# Antibody Fv substitutions against DNA polymerase III subunit beta

Target, DNA polymerase III subunit beta from the TACK group (possibly a single domain): MFSEKLRKLSIPEEIIEALTQFTENLKKNFSDAEVYLFGSYARGTWLKDSDVDLIVVSKSFGGLSIGERARKVRPLAPKNIAFELLIYTPEEFQKLKGRSIVLSDASEYWIRLL

Starting Fv: VH: EVQLVESGGGLIQPGGSLRLSCVVSGFDFNYNVFSWIRQAPGKGLEWVSVIQIIGLTEYADSVKGRFTISRDSSQNTLYLQMNSLRAEDTAVYYCARGRNRFDAWGQGTLVTVSS VL: DIQMTQSPSPLSASVGDRVTITCQASQDVSDYLNWYQQKPGKAPKLLIHDAKYLAAGVPSRFSGSGSGTDFTFTISSLQPEDIATYYCQQSGSDHLTFGGGTKVEIK

Structure prediction before any mutation:
């Protein structure tokens, strides 16, 4: 249960509630879904208008364009909080972890939500 | 301060090639998605292309096969390679942060394709 | 692709007037509709996202409403600095499209 962990990191309750709803909706629609929080909220450097940066991973996104993936995932997210969604297959995510200095650095602090 | 600065525009003949650059500062280039959006003189806005951090890309039908979006994290720079240019590609080209909505924009660079 | 039709275009109004611009999508885009302001010689600026949510730093005189295919953008009291062209943009489909723009002028 990530909500208690996020409260200990002083993440606002509004954000925790949004993440809880989003991950519950994802699990219902994509049983293999993984979700990772990164960026300023995961580092504790967030500001009031910071985006909530999320990686969403599922086999269900194979063969889909960026737009098609967004169309499947955006309806599950709240509208009043700025979520930035990076949507990948497990294969893409593994390549990213092994080849991207950016995501290798993020993996040192990201928080798995699902 | 958030800045996106385009360069590389100019006058080119039909069939020619041109590469646009967009240098980003004031925020984390590496965790952001970027798009190119263009505006023909006196006309409205048209989305051109998007790139994610792992290089997933998408293109408008009007440019697919001719344009290539890319990014270089070591230089905080977004690129648009434009090949087989046509008169209808004449526009101011903006780089912008985002895919679904565009909350930061450069000031644009003019590409003119004319005989 | 989803066609986005804006009206009126152009629009003349006086300082202090309530200004209303409409945007109609050819297909249902839910509430995935944004509004931008573009002043002459400048890049567009995001004003409203997801039909009704103000972007950071945007004055409260700007507002938006609607869902599905019909959307409204309102300036409650037009100011001189609001002279611009306003664009709607949908992101409810795989390919993003913009409306044709509404130029707002002072009469």
């Amino acid at each position: 249960m990530f909500s208690e962990k996020l409260r200990k990191l002083s993440i606002p309750e509004e954000i925790i509630e949004a993440l809880t709803q989003f991950t519950e909706n994802l699990k219902k629609n994509f049983s293999d879904a993984e979700v990772y929080l990164f960026g300023s909220y995961a580092r504790g450097t967030w500001l009031k208008d910071s985006d909530v940066d999320l990686i969403v991973v599922s086999k269900s996104f194979g063969g889909l364009s960026i737009g098609e993936r967004a169309r499947k995932v955006r309806p599950l997210a709240p509208k009043n909080i700025a979520f930035e969604l990076l949507i990948y297959t497990p294969e893409e995510f593994q390549k990213l972890k092994g080849r991207s200095i950016v995501l290798s650095d993020a993996s040192e602090y990201w928080i798995r939500l699902l | 301060e958030v800045q996106l600065v385009e360069s590389g525009g100019g006058l080119i003949q039909p069939g020619g090639s041109l590469r646009l650059s967009c240098v980003v500062s004031g925020f984390d280039f590496n965790y952001n998605v970027f798009s190119w959006i263009r505006q023909a003189p006196g006309k409205g806005l048209e989305w051109v292309s998007v790139i994610q951090i792992i290089g997933l890309t998408e293109y408008a039908d009007s440019v697919k096969g001719r344009f290539t979006i890319s990014r270089d994290s070591s230089q905080n720079t977004l690129y648009l390679q434009m090949n087989s240019l046509r008169a209808e590609d004449t526009a101011v080209y903006y780089c912008a942060r985002g895919r679904n909505r565009f909350d930061a924009w450069g000031q644009g660079t003019l590409v003119t394709v004319s005989s | 692709d989803i066609q986005m039709t804006q009206s009126p275009s152009p629009l003349s109004a006086s300082v202090g007037d309530r200004v209303t611009i409409t945007c109609q999508a050819s297909q249902d885009v839910s509430d995935y509709l944004n509004w931008y302001q573009q002043k002459p010689g400048k890049a567009p600026k995001l004003l409203i996202h997801d039909a009704k949510y103000l972007a950071a730093g945007v004055p409260s005189r700007f507002s938006g409403s609607g869902s599905g295919t019909d959307f409204t953008f309102t300036i409650s009291s037009l100011q001189p600095e609001d002279i611009a062209t306003y664009y709607c943009q949908q992101s409810g489909s795989d390919h993003l499209t913009f409306g044709g723009g509404t130029k707002v002028e002072i009469k």

All structures and binding effects here are computed estimates that only experiments could confirm.

## CDR-L1 and CDR-H2

Step 1 was L:S30->W in CDR-L1 (H: and L: mark the sequentially numbered heavy and light chains; target residues have no prefix). If tested, it was expected to come out far behind the starting design, which stayed the current lead. Neither serine nor tryptophan touched the target steadily, so the contacts did not explain the drop.

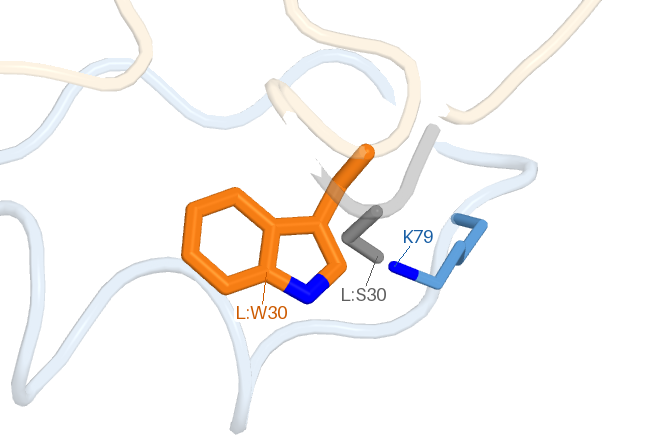
L:S30->W near target K79, with the old side chain gray, the new one orange and target residues blue. The close-ups each come from a single predicted structure, whose polar contacts are dashed; a bond that most other predictions lack is treated as absent in the text.

Step 2 was H:L56->R in CDR-H2. Should it be adopted, the model indicated, the target would be held far more weakly, so it was set aside. Leucine had packed against I66 and Y88, while the arginine variant could not be placed reliably. A long, charged side chain probably suited that hydrophobic patch poorly.

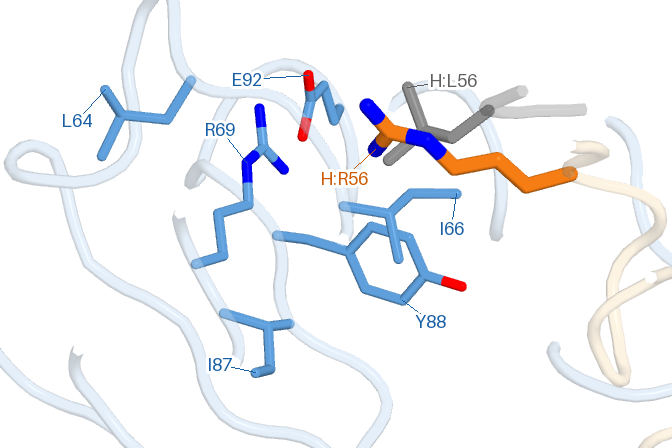
H:L56->R with target I66, R69, Y88 and E92.

Step 3 was H:I53->P, also in CDR-H2. In silico, affinity improved, and the variant became the current lead. Isoleucine had touched both the strand residue L86 and the helix residue L96, whereas proline touched only L86. H:Y31 now reached L96 and W110, and H:R101 formed a salt bridge with D51, although a few contacts were lost, including H:L56 with Y88. The compact, rigid ring may have settled the loop and left room for its neighbors.

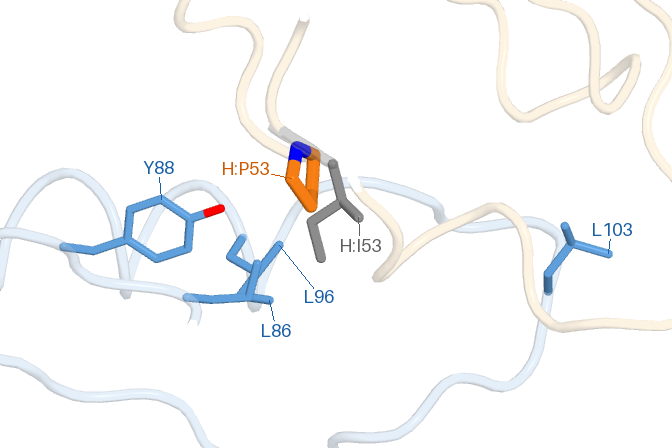
H:I53->P with target L86, Y88, L96 and L103.

Step 4 combined H:P53->L with L:Y32->Q in CDR-L1. The complex was predicted to bind far less tightly than the current lead, and the pair was dropped. Proline had rested on L86 and tyrosine on R74. The variant's binding position was too uncertain to show new contacts, and the two effects could not be separated.

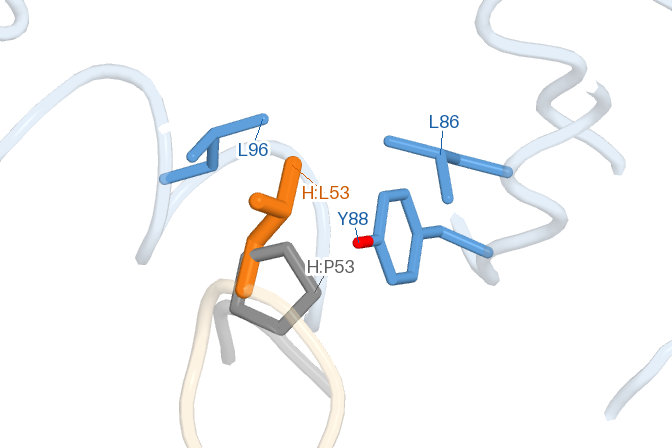
H:P53->L with target L86, Y88 and L96.

Step 5 was H:P53->Y. With it, the modelled binder held the target far less firmly, so proline stayed. Tyrosine lay against L96 instead of L86. L:Y32 gained a hydrogen bond to K79, but those from H:Q52 to Y88, L:G92 to R71 and L:D94 to S65 disappeared. Losses in both chains suggested that the large ring had shifted the whole fit.

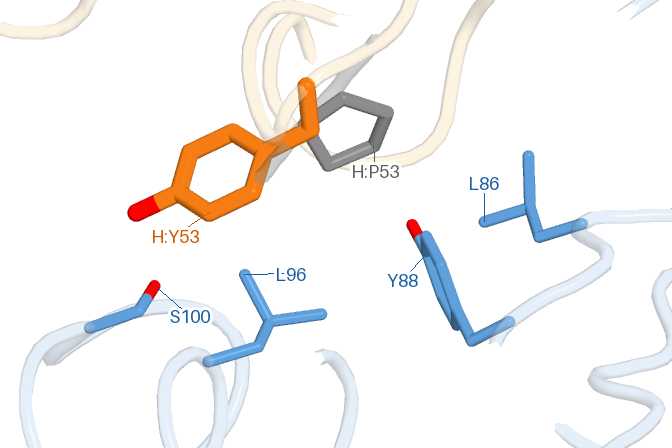
H:P53->Y with target L86, Y88, L96 and S100.

## Light-chain contacts and the heavy-chain rings

Step 6 paired L:Y53->N in CDR-L2 with L:S91->T in CDR-L3. The pair was expected to come out ahead if tested, and both substitutions entered the current lead. Tyrosine had leaned on the loop residues K79 and N80, whereas asparagine hydrogen-bonded to the K79 backbone. Threonine kept serine's backbone and side-chain hydrogen bonds to R74, and H:R101 gained contact with A82. This step alone could not divide the credit.

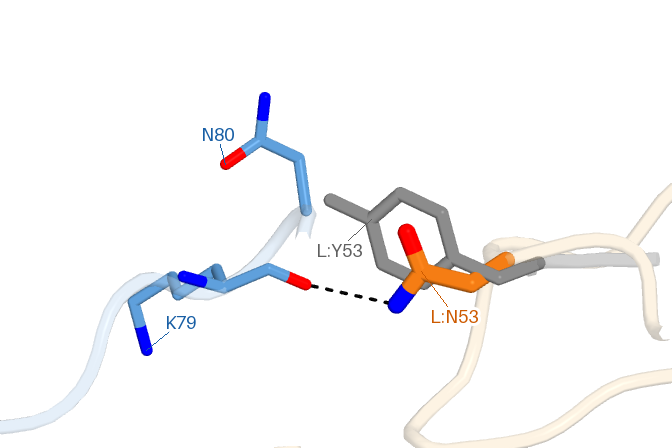
L:Y53->N with target K79 and N80.

Step 7 combined H:P53->N and L:Y32->D. Adopting them was predicted to leave the target far more weakly held, so neither was kept. Polar side chains replaced the rings that had rested on L86 and R74, and no dependable binding arrangement emerged. Aspartate might have been expected to attract R74, but any such benefit did not rescue the pair.

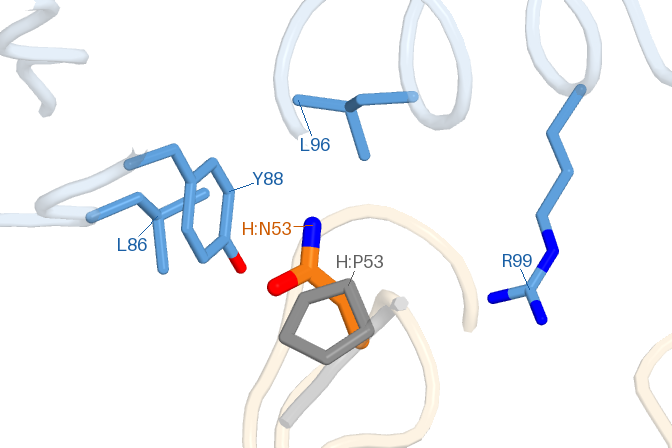
H:P53->N, overlaid on the earlier design's pose, with target L86, Y88, L96 and R99.

Step 8 joined H:Y31->H in CDR-H1 with H:P53->L. Computed affinity declined steeply, and the current lead stood. Histidine retained tyrosine's contacts with F38 and A106 but lost W110. Leucine added L96 to the existing L86 contact, so extra hydrophobic contact there was not enough to carry the pair.

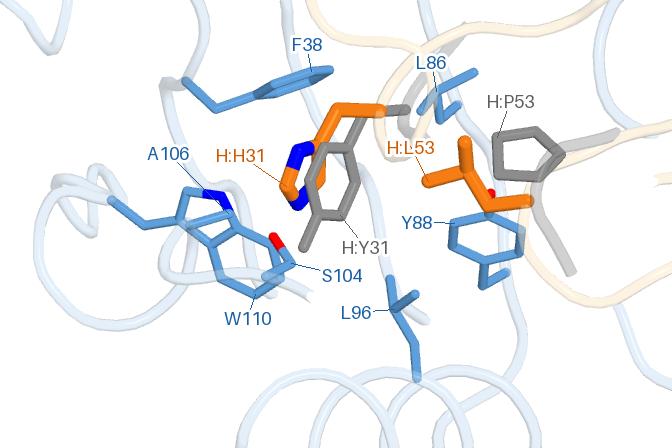
H:Y31->H and H:P53->L with target F38, L86, L96, A106 and W110.

Step 9 was the reversion L:T91->S. The modelled complex bound about as tightly as the current lead, which kept threonine. Both residues made the same hydrogen bonds to R74, consistent with their shared hydroxyl mattering more than threonine's methyl group. This pointed to L:Y53->N as the main source of the gain in step 6.

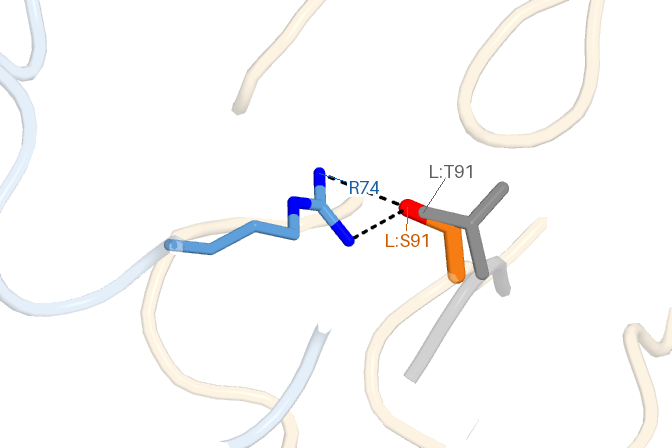
L:T91->S with target R74.

## CDR-H1 and the CDR3 loops

Step 10 combined H:V50->Y in CDR-H2 and H:R99->N in CDR-H3. With both, the binder was predicted to hold the target about as firmly, and they were not carried forward. Tyrosine packed against I66, which valine had only grazed. Asparagine removed a positive charge near R74 and hydrogen-bonded to the L85 backbone. These apparent gains may have been offset by a lost salt bridge between H:D28 and R43.

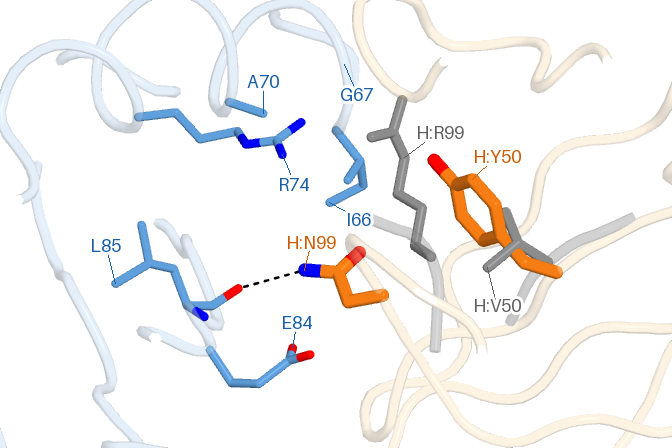
H:V50->Y and H:R99->N with target I66, R74, E84 and L85.

Step 11 was H:Y31->V. If tested, it was expected to fall behind the current lead, so tyrosine remained. Tyrosine had spanned F38, A106 and W110, while valine reached only F38. The short, branched side chain seemed unable to cover this broad, partly aromatic surface.

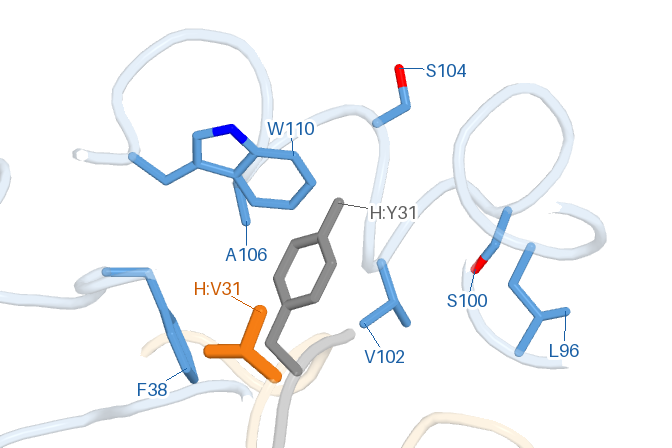
H:Y31->V with target F38, A106 and W110.

Step 12 was L:D94->E in CDR-L3. Had it been adopted, the predicted grip would have been about equally tight, and aspartate was retained. Both acids hydrogen-bonded to S65 and lay against G67 at the start of a helix. The longer glutamate also brought its charge near E68, with no clear net cost.

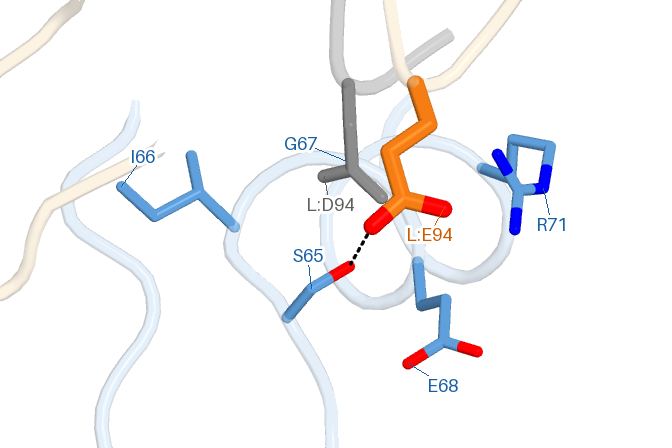
L:D94->E with target S65, G67, E68 and R71.

Step 13 paired H:N100->L and H:R101->Y in CDR-H3. In silico, affinity declined, and both were discarded. Leucine preserved the R74 contact, tyrosine extended the packing from A82 to F83 and E84, and both backbones hydrogen-bonded to E84. However, arginine's salt bridges to D51 and E84 were gone. Leaving those acidic strand residues without a positive partner was a plausible cause, though neither substitution was tried alone.

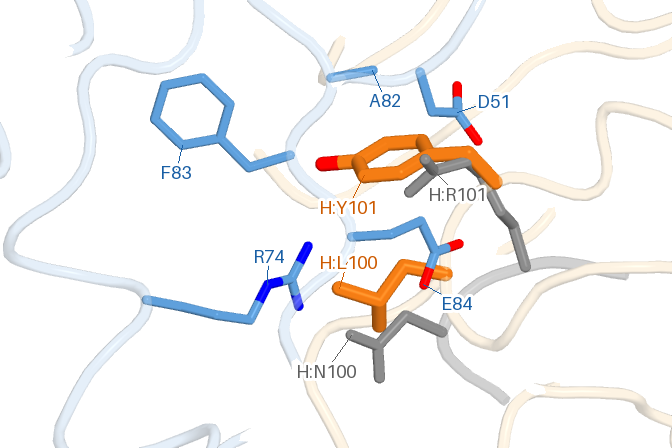
H:N100->L and H:R101->Y with target D51, R74, A82, F83 and E84.

## The rim and core of the interface

Step 14 was H:G55->E in CDR-H2. The complex was computed to bind about as tightly as the current lead, so glycine stayed. Like glycine, glutamate only skimmed the target's R99, and the opposite charges formed no salt bridge.

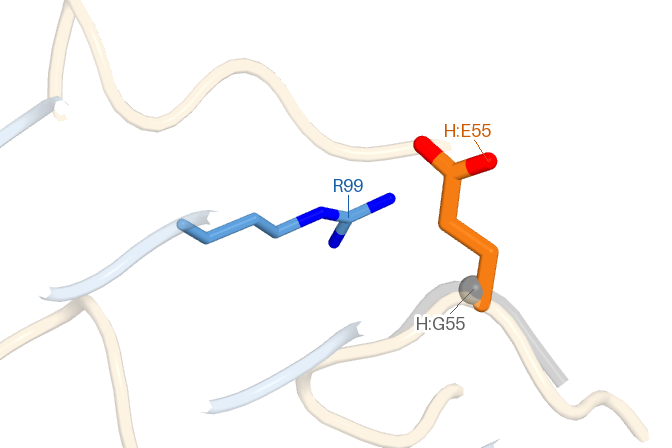
H:G55->E with target R99.

Step 15 was H:N30->G in CDR-H1. With it, the modelled binder held the target about as firmly, and the current lead was unchanged. Asparagine had packed against L103, whereas glycine just brushed L103 and R99. That side-chain contact apparently contributed little.

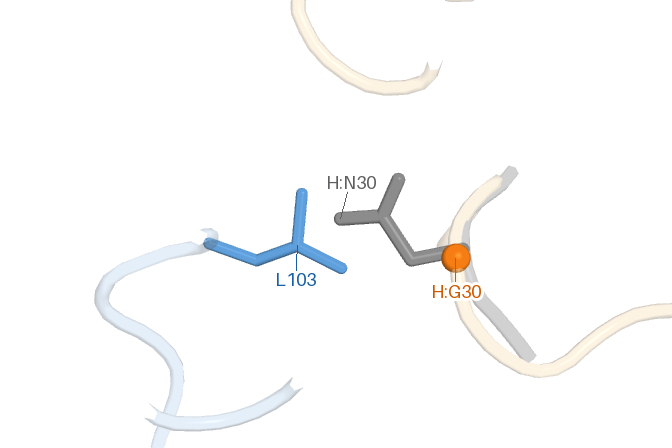
H:N30->G with target L103.

Step 16 was H:Q52->D in CDR-H2. It was expected to come out ahead if tested, and it joined the current lead. Glutamine had touched I66 and hydrogen-bonded to Y88. Aspartate gave up I66 but both packed against Y88 and hydrogen-bonded to it, perhaps because a short carboxylate is a good acceptor for a tyrosine hydroxyl. Elsewhere, H:Y31 traded A106 for packing and a hydrogen bond with D105, and H:E58 met S65. The salt bridges from H:D28 to R43 and L:D31 to K79 were lost.

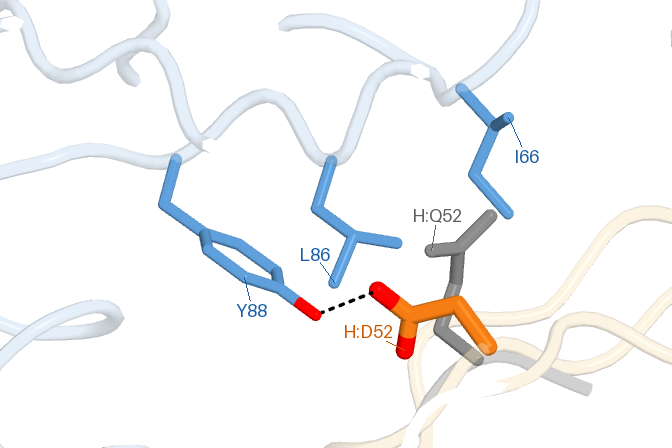
H:Q52->D with target I66, L86 and Y88.

Step 17 tried H:P53->L alone. Should it be adopted, the model indicated, the target would be held far more weakly, so proline was kept. Leucine still touched L86 but lacked proline's backbone hydrogen bond to the target's R99. H:Y31 moved from L96 and D105 toward V102 and Y109, and H:N30 lost L103. Proline thus seemed to matter for positioning the surrounding loops, and this substitution could by itself account for the drops in steps 4 and 8.

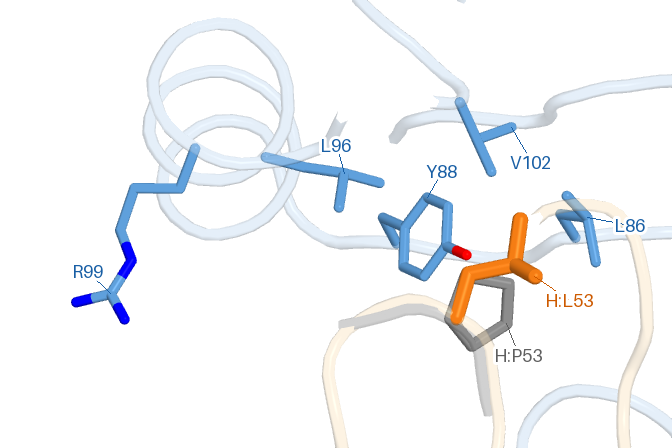
H:P53->L with target L86, L96, R99 and V102.

Step 18 was L:Y32->G in CDR-L1. Computed affinity declined relative to the current lead, and tyrosine stayed. Its ring had lain against R74 while it hydrogen-bonded to K79, and glycine made no lasting contact. An aromatic face suits arginine's flat, charged group, which probably explained part of the loss.

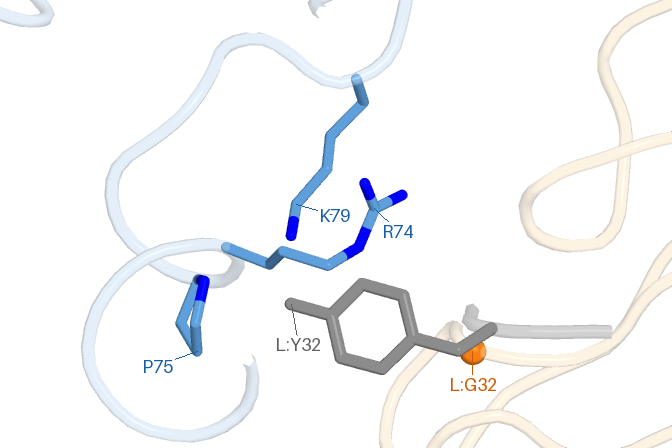
L:Y32->G with target R74, P75 and K79.

## What the predictions favor

The best design carried H:Q52->D, H:I53->P, L:Y53->N and L:S91->T. It was predicted to bind far better than the start, with a confidently modelled interface.

Final Fv: VH: EVQLVESGGGLIQPGGSLRLSCVVSGFDFNYNVFSWIRQAPGKGLEWVSVIDPIGLTEYADSVKGRFTISRDSSQNTLYLQMNSLRAEDTAVYYCARGRNRFDAWGQGTLVTVSS VL: DIQMTQSPSPLSASVGDRVTITCQASQDVSDYLNWYQQKPGKAPKLLIHDAKNLAAGVPSRFSGSGSGTDFTFTISSLQPEDIATYYCQQTGSDHLTFGGGTKVEIK

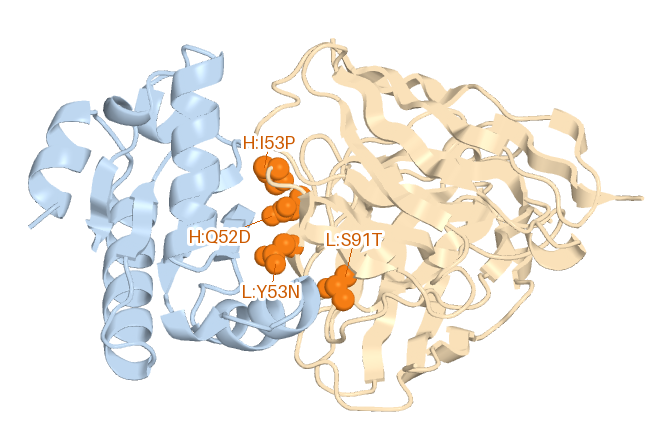
The final complex, with the target pale blue, the binder pale orange and side chains that differ from the start as orange spheres.

Around L86, Y88 and I66, the predictions favored a short acidic hydrogen-bond acceptor at H:52, proline at H:53 and a hydrophobic leucine at H:56. The surface formed by F38, L96, D105 and W110 favored a large aromatic side chain with a hydroxyl, supplied by H:Y31.

Near R74 and K79, they favored tyrosine at L:32, a small hydroxyl at L:91 and asparagine at L:53 to meet the target's backbone. The acidic pair D51 and E84 appeared to want the positive charge of H:R101, though that evidence came from a double substitution. H:30, H:55 and L:94 tolerated the replacements tried.

The predictions argued against larger side chains at H:53, arginine at H:56, shrinking the tyrosines at H:31 or L:32, and tryptophan at L:30. They also gave no reason to add packing at the expense of the CDR-H3 salt bridges.